# Mutations in a minibinder against an Rrf2 family transcriptional regulator

The site on this target, a bacterial Rrf2 family transcriptional regulator, mixes hydrophobic side chains with polar and charged groups across helices and loops. A binder must cover the nonpolar surface while compensating any polar group it takes away from water. No binding was measured, and all structures and outcomes here are computed predictions.

Target sequence: MEEPARAKRLDTPGPLLEDACGEGMLYSKPCEYAIRALAFMARRGDQKPAQGQEIAVAEKIPGPVLGKILQDLVRKGLLESRRGPGGGFRLARRAELITLRDVVAAIDGLDHFHDCVAGLEMCGEDAPCPLHDSWKVIRGQILHDLETTTVAQMAMAVNRKKLLAKRLARRKA

Starting binder sequence: SRYEELLEIKEEAQREFRRRIREYEEELRNNGYENYSIDSPIYREYERLRMRYYLFMLVIEREMRQALEEEEEEKQ

Here is the predicted structure of the unmutated complex.
């Protein structure tokens, strides 16, 4: 039973143990859906186009949301679409050549990695906030990880992450 | 101490982030989550706020660990 944790978070204030990871996220929900859709196509391996409905059912993504995401991915050159019988969506290049940075840039953009993390408009080299140095380190680590993680790697890792999330949810119950 | 100052900054910022996040969630609920308005400015602002909160927590916790390590080194 993998009921979405978001429904519970919306109805109940999280405890302190549901830290920033429980109330925040590295990339948006649409970006998460995009990664899951791309990983689905990578796991398939047959190079036949996948229909949007097929992806929506397999990944349990709401159809209207997925439709918008797939068109964005086509517009950004990460997917190709084909009309007619046998049509659908497929990766525009090999899954090993599509990084998470490519997907985050396509769906979320990268501006939030360049802003001051505390929201201070005066943050910069001349007048840094108290968190400036740690932000530079953390930002660099995150961007490096996004640049070195591919859709192919995510396709292999998706089940492992789901299993961990289930274990953590049971320990809280 | 620097650790205690950082802890106060963390707690104040968490209260503000949580307050703003709840305000966006109320707005989105009042306009119907079932509409899935991922292109709307309000939804984009909400998502960006949540991403910033996640990043802030990573950064502030790193600073707090460093502050604690520095205090332990000064006692030796």

The 76-residue binder has two helices joined by a loop. Each variant adds mutations to the best design so far, and these are carried forward only if predicted binding improves.

## I9W+S37L+M51I

Met51, on the binder's second helix, contacts target Leu26, Tyr27, Asp108 and His112. Binder Ile9 (first helix) and Ser37 (loop) have no stable partners. As a result of these mutations, predicted affinity increases, and the variant becomes the best design so far.

The binder repositions, with Ile51 against target Tyr27 and Ser28, Trp9 against target Ala118, Pro130 and Leu131, and Leu37 free. The indole plausibly buries more nonpolar surface, although its contribution is not isolated.

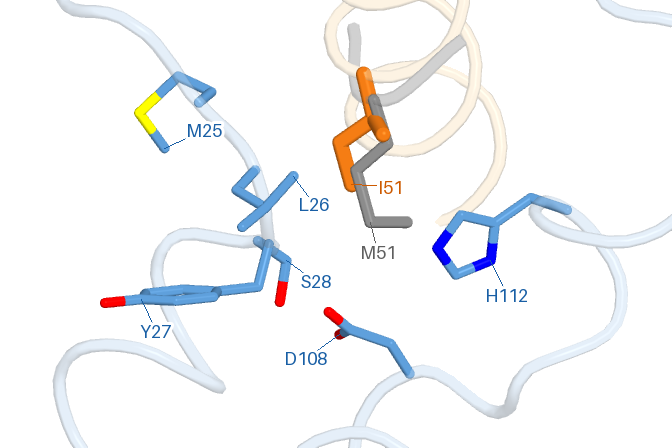
M51I, with the old side chain in gray, the new in orange, and target residues including Leu26, Tyr27 and Ser28 in blue. In every panel, a dashed line is a polar contact in that particular model; the text counts only contacts that most of the models share.

## Y3N+L58V+I60T

Binder Leu58 and Ile60 rest on target Ile138 and Leu131, respectively, while binder Tyr3 lies outside the interface. The mutations leave the design a weaker predicted binder.

Val58 and Thr60 keep those partners, and the first helix gains contacts as the binder moves. The shorter valine and more polar threonine may cover the hydrophobic surface less well.

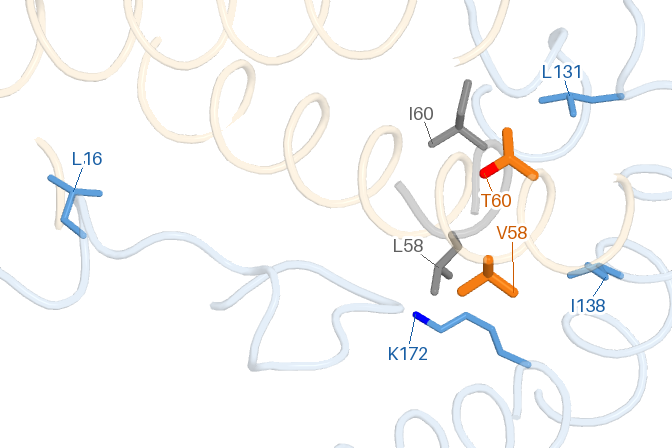
L58V and I60T with target Leu131 and Ile138.

## E25Y+Y43M+V59Y

Binder Val59 sits among target Val117, Leu131, Ser134, Trp135 and Ile138. Binder Tyr43 contacts target Pro30, and binder Glu25 has no steady partner. This variant's computed binding is far weaker than that of the best design so far.

No reliable bound arrangement emerges. Tyrosine is probably too large for the space around position 59, though the other mutations may contribute.

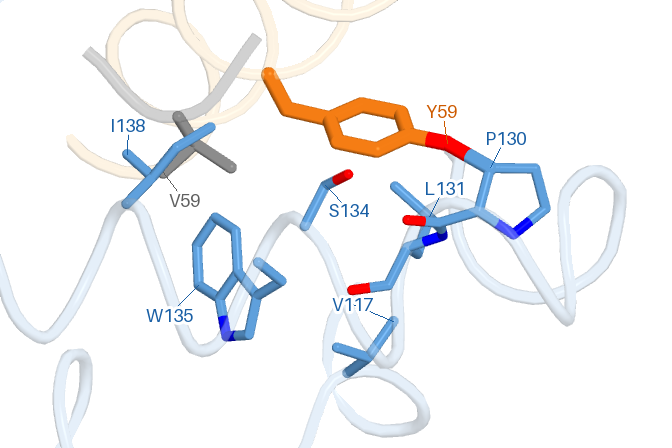
V59Y with target Val117, Leu131, Trp135 and Ile138.

## R18E+I38H+Y53H

Ile38, in the binder's loop, lies against target Pro30, Val65, Lys68 and Ile69, whereas binder Arg18 and Tyr53 make no lasting contact. Given these mutations, the variant is expected roughly to equal the best design so far, which is retained.

His38 touches only target Pro30, and Glu18 and His53 remain free. The contacts do not explain why the reduced packing is tolerated.

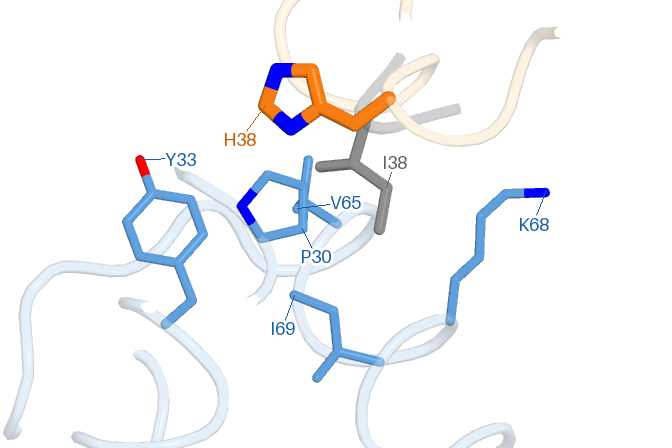
I38H with target Pro30, Val65, Lys68 and Ile69.

## R18E+I21L+L37T

Binder Arg18, Ile21 and Leu37 all lack stable target contacts. Carrying these mutations, the binder forms a modelled interaction that about matches that of the best design so far, so they are not kept.

The new side chains also stay unengaged, which may explain the tolerance. The binder shifts, and its Arg44 gains a hydrogen bond to the backbone of target Ile107.

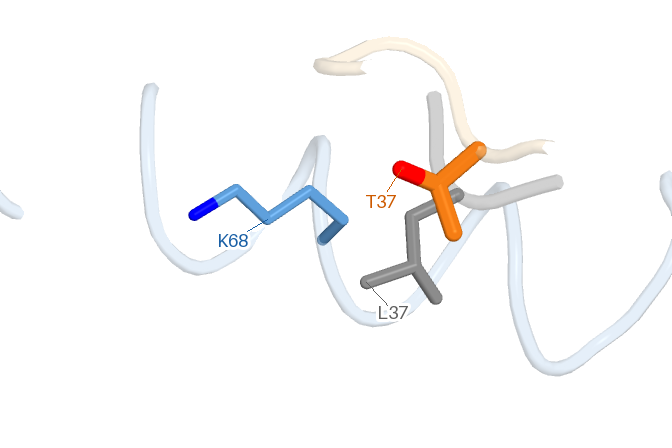
L37T with target Lys68.

## L55W+E61W+E63W

Binder Leu55 contacts target Phe113 and Trp135, and binder Glu61 grazes target Gly14 and Pro15. Binder Glu63 lies against target Leu131 and hydrogen-bonds to Ser134. With the three tryptophans, predicted affinity decreases sharply.

Trp55 adds target His112, Trp61 has no partner, and Trp63 meets target Pro130 and Leu131 without the hydrogen bond. Binder Val59 loses target Val117 as the complex rearranges, suggesting that the bulky rings unseat the second helix.

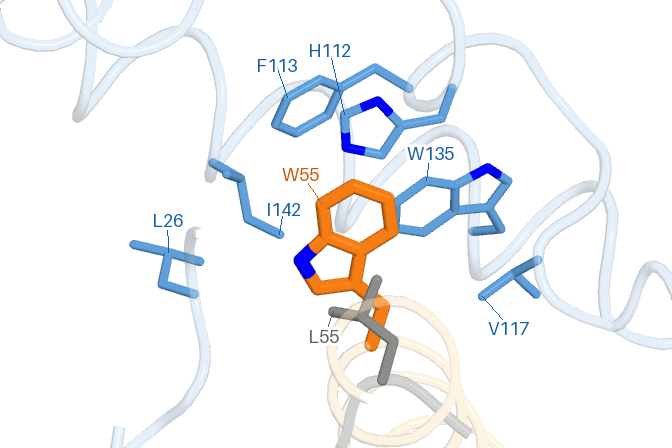
L55W with target His112, Phe113 and Trp135.

## K10I+F56Y+L68V

Binder Phe56 rests on target Ala118 and Leu131, binder Lys10 brushes target Pro15, and binder Leu68 is off the interface. These mutations leave the design a weaker binder in the prediction.

Tyr56 adds target Val117, Ile10 only grazes target Leu10, and Val68 stays free. Binder Trp9 and Ile38 lose target Ala118 and Lys68, respectively. The added hydroxyl may suit this nonpolar patch poorly.

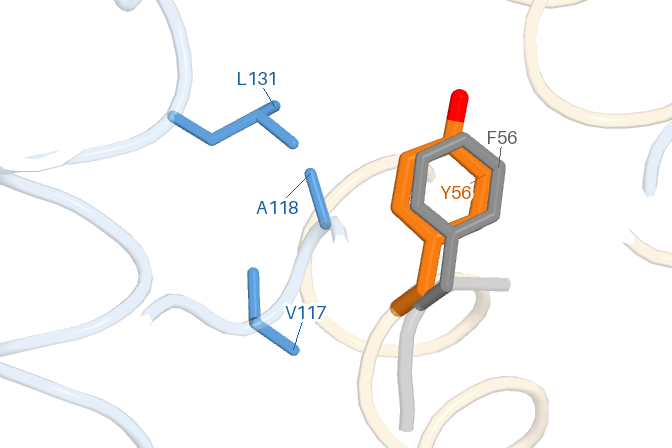
F56Y with target Val117, Ala118 and Leu131.

## R18V+L37I+L58A

Of the three binder residues, only Leu58 has a steady partner, target Ile138. The variant's predicted binding is weaker than that of the best design so far.

Val18 and Ile37 reach target Leu17 and Val65, respectively, but Ala58 scarcely meets target Ile138. As with valine earlier, shortening position 58 probably sacrifices useful packing.

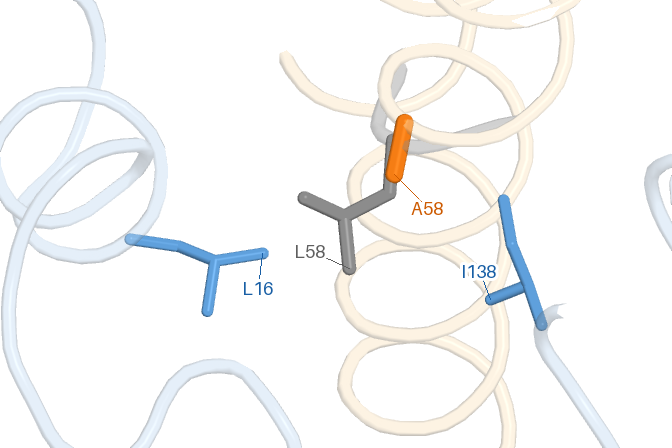
L58A with target Leu16 and Ile138.

## Y3M+I21Q+E61F

Binder Glu61 lightly touches target Gly14 and Pro15, while binder Tyr3 and Ile21 have no stable partners. Given these mutations, the variant is expected to fall short of the best design so far.

None of the new side chains engages the target, and binder Trp9 slips off target Ala118. Direct contacts explain little, so altered packing within the binder is one possibility.

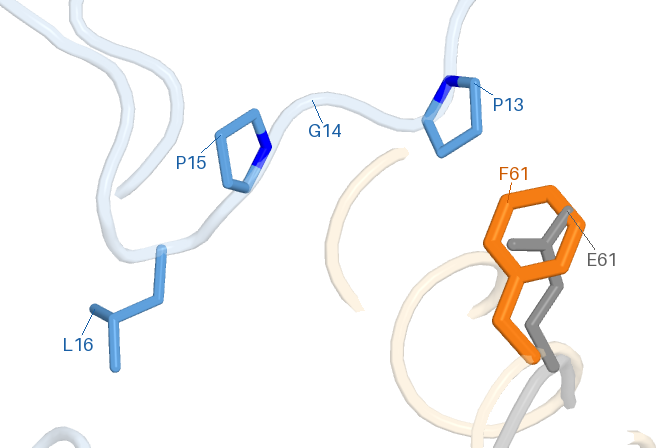
E61F with target Pro13, Gly14, Pro15 and Leu16.

## I38P+Y54T+Q66L

Binder Ile38 contacts target Pro30, Val65, Lys68 and Ile69. Binder Tyr54 covers target Leu17, Gly24, Met25 and Leu26, and binder Gln66 grazes target Ser134. Carrying these mutations, the binder forms a stronger predicted interaction and becomes the best design so far.

Thr54 contacts target Gly24 and hydrogen-bonds to the Met25 backbone, while binder Glu47 gains a bond to the backbone of target Lys29. Pro38 and Leu66 keep their predecessors' partners. A small hydroxyl side chain may suit the target's exposed backbone, and proline may stiffen the binder's loop, but these effects cannot be separated.

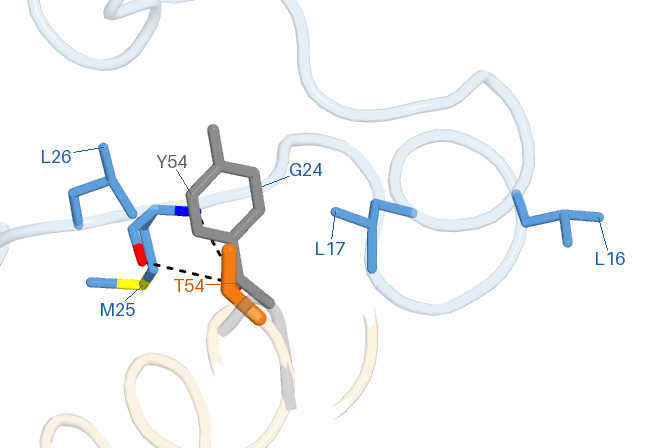
Y54T with target Leu17, Gly24, Met25 and Leu26.

## E47Y+F56A+I60G

Binder Glu47 touches target Ser28 and bonds to the Lys29 backbone, while binder Phe56 and Ile60 both contact target Leu131. As a result of the mutations, computed affinity decreases.

Tyr47 spreads over target Met25, Ser28, Lys29 and Pro30 but lacks the hydrogen bond. Neither Ala56 nor Gly60 holds target Leu131. Uncovering that leucine is a likely cost, and glycine may also destabilize the helix.

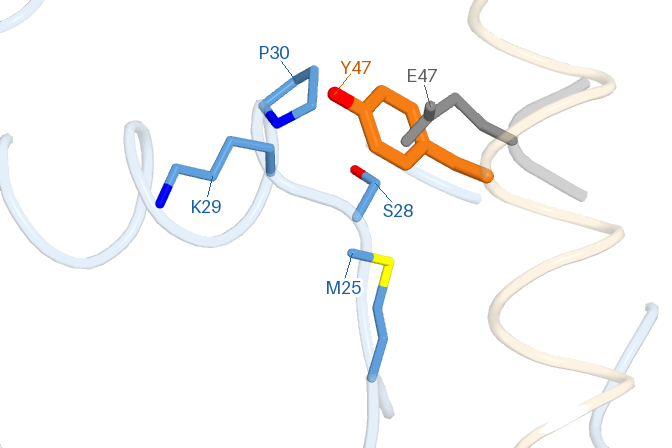
E47Y with target Met25, Ser28, Lys29 and Pro30.

## P38D+M57L+E63L

Binder Pro38 occupies the patch around target Pro30 and Val65, binder Glu63 hydrogen-bonds to target Ser134, and binder Met57 is unengaged. The mutations leave the design a weaker modelled binder.

Asp38 loses the patch, where binder Tyr36 now makes contact, and Leu57 stays free. Leu63 touches target Leu131 and Ser134 but cannot make the hydrogen bond. Both that loss and a charge facing a largely nonpolar patch are plausible penalties.

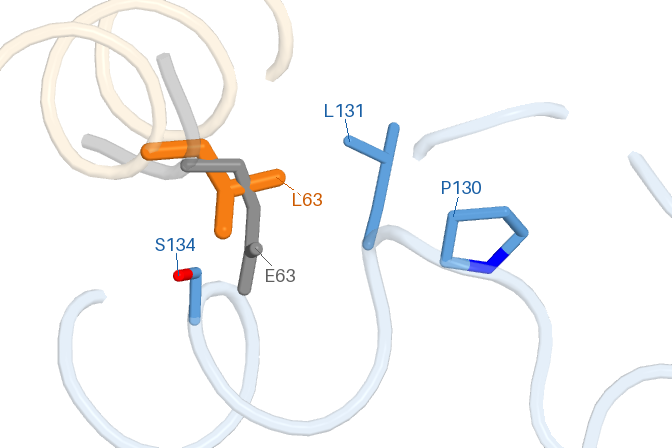
E63L with target Pro130, Leu131 and Ser134.

## V59K+E61R+R62Q

Binder Val59 fills the hydrophobic site around target Trp135. Binder Arg62 hydrogen-bonds to target Ser134 and lies along Val137 and Ile138, while binder Glu61 has no steady partner. Predicted binding for this variant is far weaker than that of the best design so far.

The binder cannot be placed with confidence. Burying a charge at position 59 is a likely cause, perhaps compounded by the removal of Arg62.

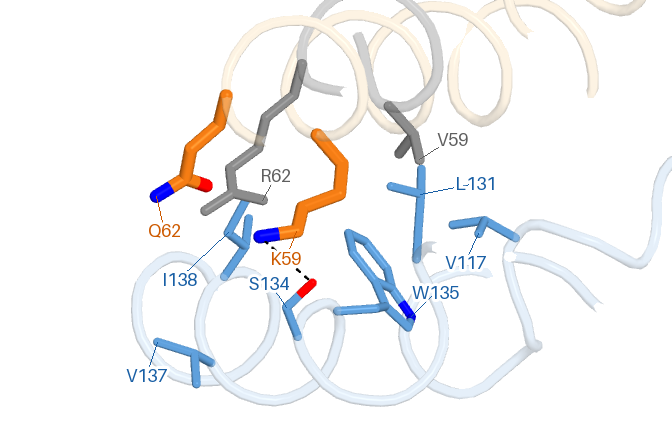
V59K and R62Q with target Leu131, Ser134, Trp135 and Ile138.

## P38A+T54Y+V59A

Binder Pro38 covers the target's Pro30 patch, and binder Thr54 bonds to the backbone of target Met25. Binder Val59 contacts target Val117, Leu131, Ser134, Trp135 and Ile138. Given these mutations, the variant is expected to bind less well than the best design so far.

Ala38 makes only glancing contact, Tyr54 regains target Leu26 but forfeits the hydrogen bond, and Ala59 keeps only target Leu131 and Trp135. The alanines probably underfill their sites, though any of the three mutations could contribute.

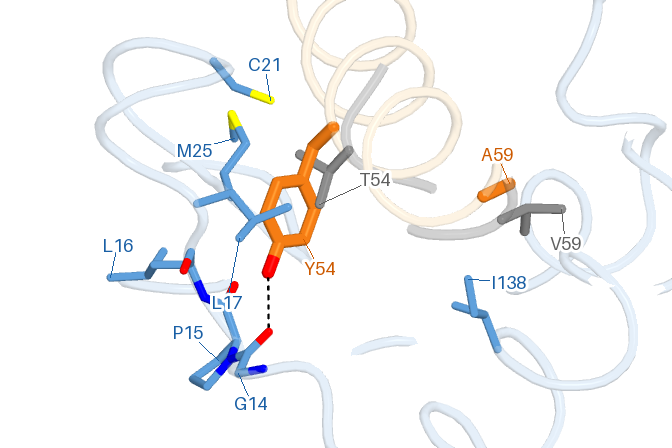
T54Y and V59A with target Leu17, Met25 and Ile138.

## A13P+D39E+F56W

Binder Asp39 forms a salt bridge with target Lys68, binder Phe56 contacts target Leu131, and binder Ala13 is off the interface. Carrying these mutations, the binder forms a weaker predicted interaction than the best design so far.

Glu39 preserves the salt bridge, Trp56 adds target Val117 and Ala118, and Pro13 has no partner. However, binder Pro38 loses target Ile69, and binder Arg50 and Ile51 lose target Met25. The larger ring may displace the binder, or proline may distort its first helix.

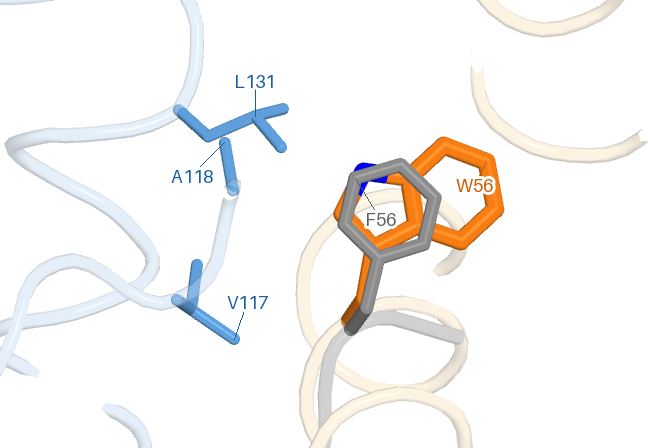
F56W with target Val117, Ala118 and Leu131.

## The final design and what the predictions favor

The best design overall carries I9W+S37L+I38P+M51I+Y54T+Q66L. It is predicted to bind far better than the starting binder, with a confidently modelled interface.

Final binder sequence: SRYEELLEWKEEAQREFRRRIREYEEELRNNGYENYLPDSPIYREYERLRIRYTLFMLVIEREMRLALEEEEEEKQ

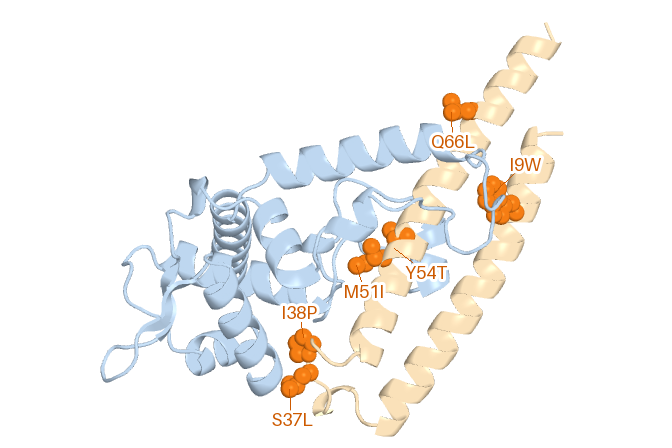
The final complex, with the target in pale blue, the binder in pale orange, and side chains that differ from the start as orange spheres.

Because mutations come in groups, preferences at single positions are inferences. The predictions favor a hydrophobic face on the binder's second helix, centered on a compact valine at 59 among target Val117, Leu131, Trp135 and Ile138. Around it, they favor leucine at 55 and 58, phenylalanine at 56 and isoleucine at 60, with tryptophan at 9 helping to cover target Leu131. Isoleucine at 51 suits the target's Met25 to Ser28 loop, and proline at 38 suits its Pro30 patch.

The favored polar residues have specific partners. Binder Thr54 and Glu47 bond to the target backbone, binder Arg62 and Glu63 to target Ser134, and binder Asp39 pairs with target Lys68.

The predictions most strongly disfavor designs with an aromatic or charged residue at binder position 59, or with several tryptophans added to the second helix. They also disfavor trimming positions 56, 58, 59 or 60, enlarging Phe56, placing aspartate at 38, removing interface hydrogen bonds, and introducing proline or glycine into a helix.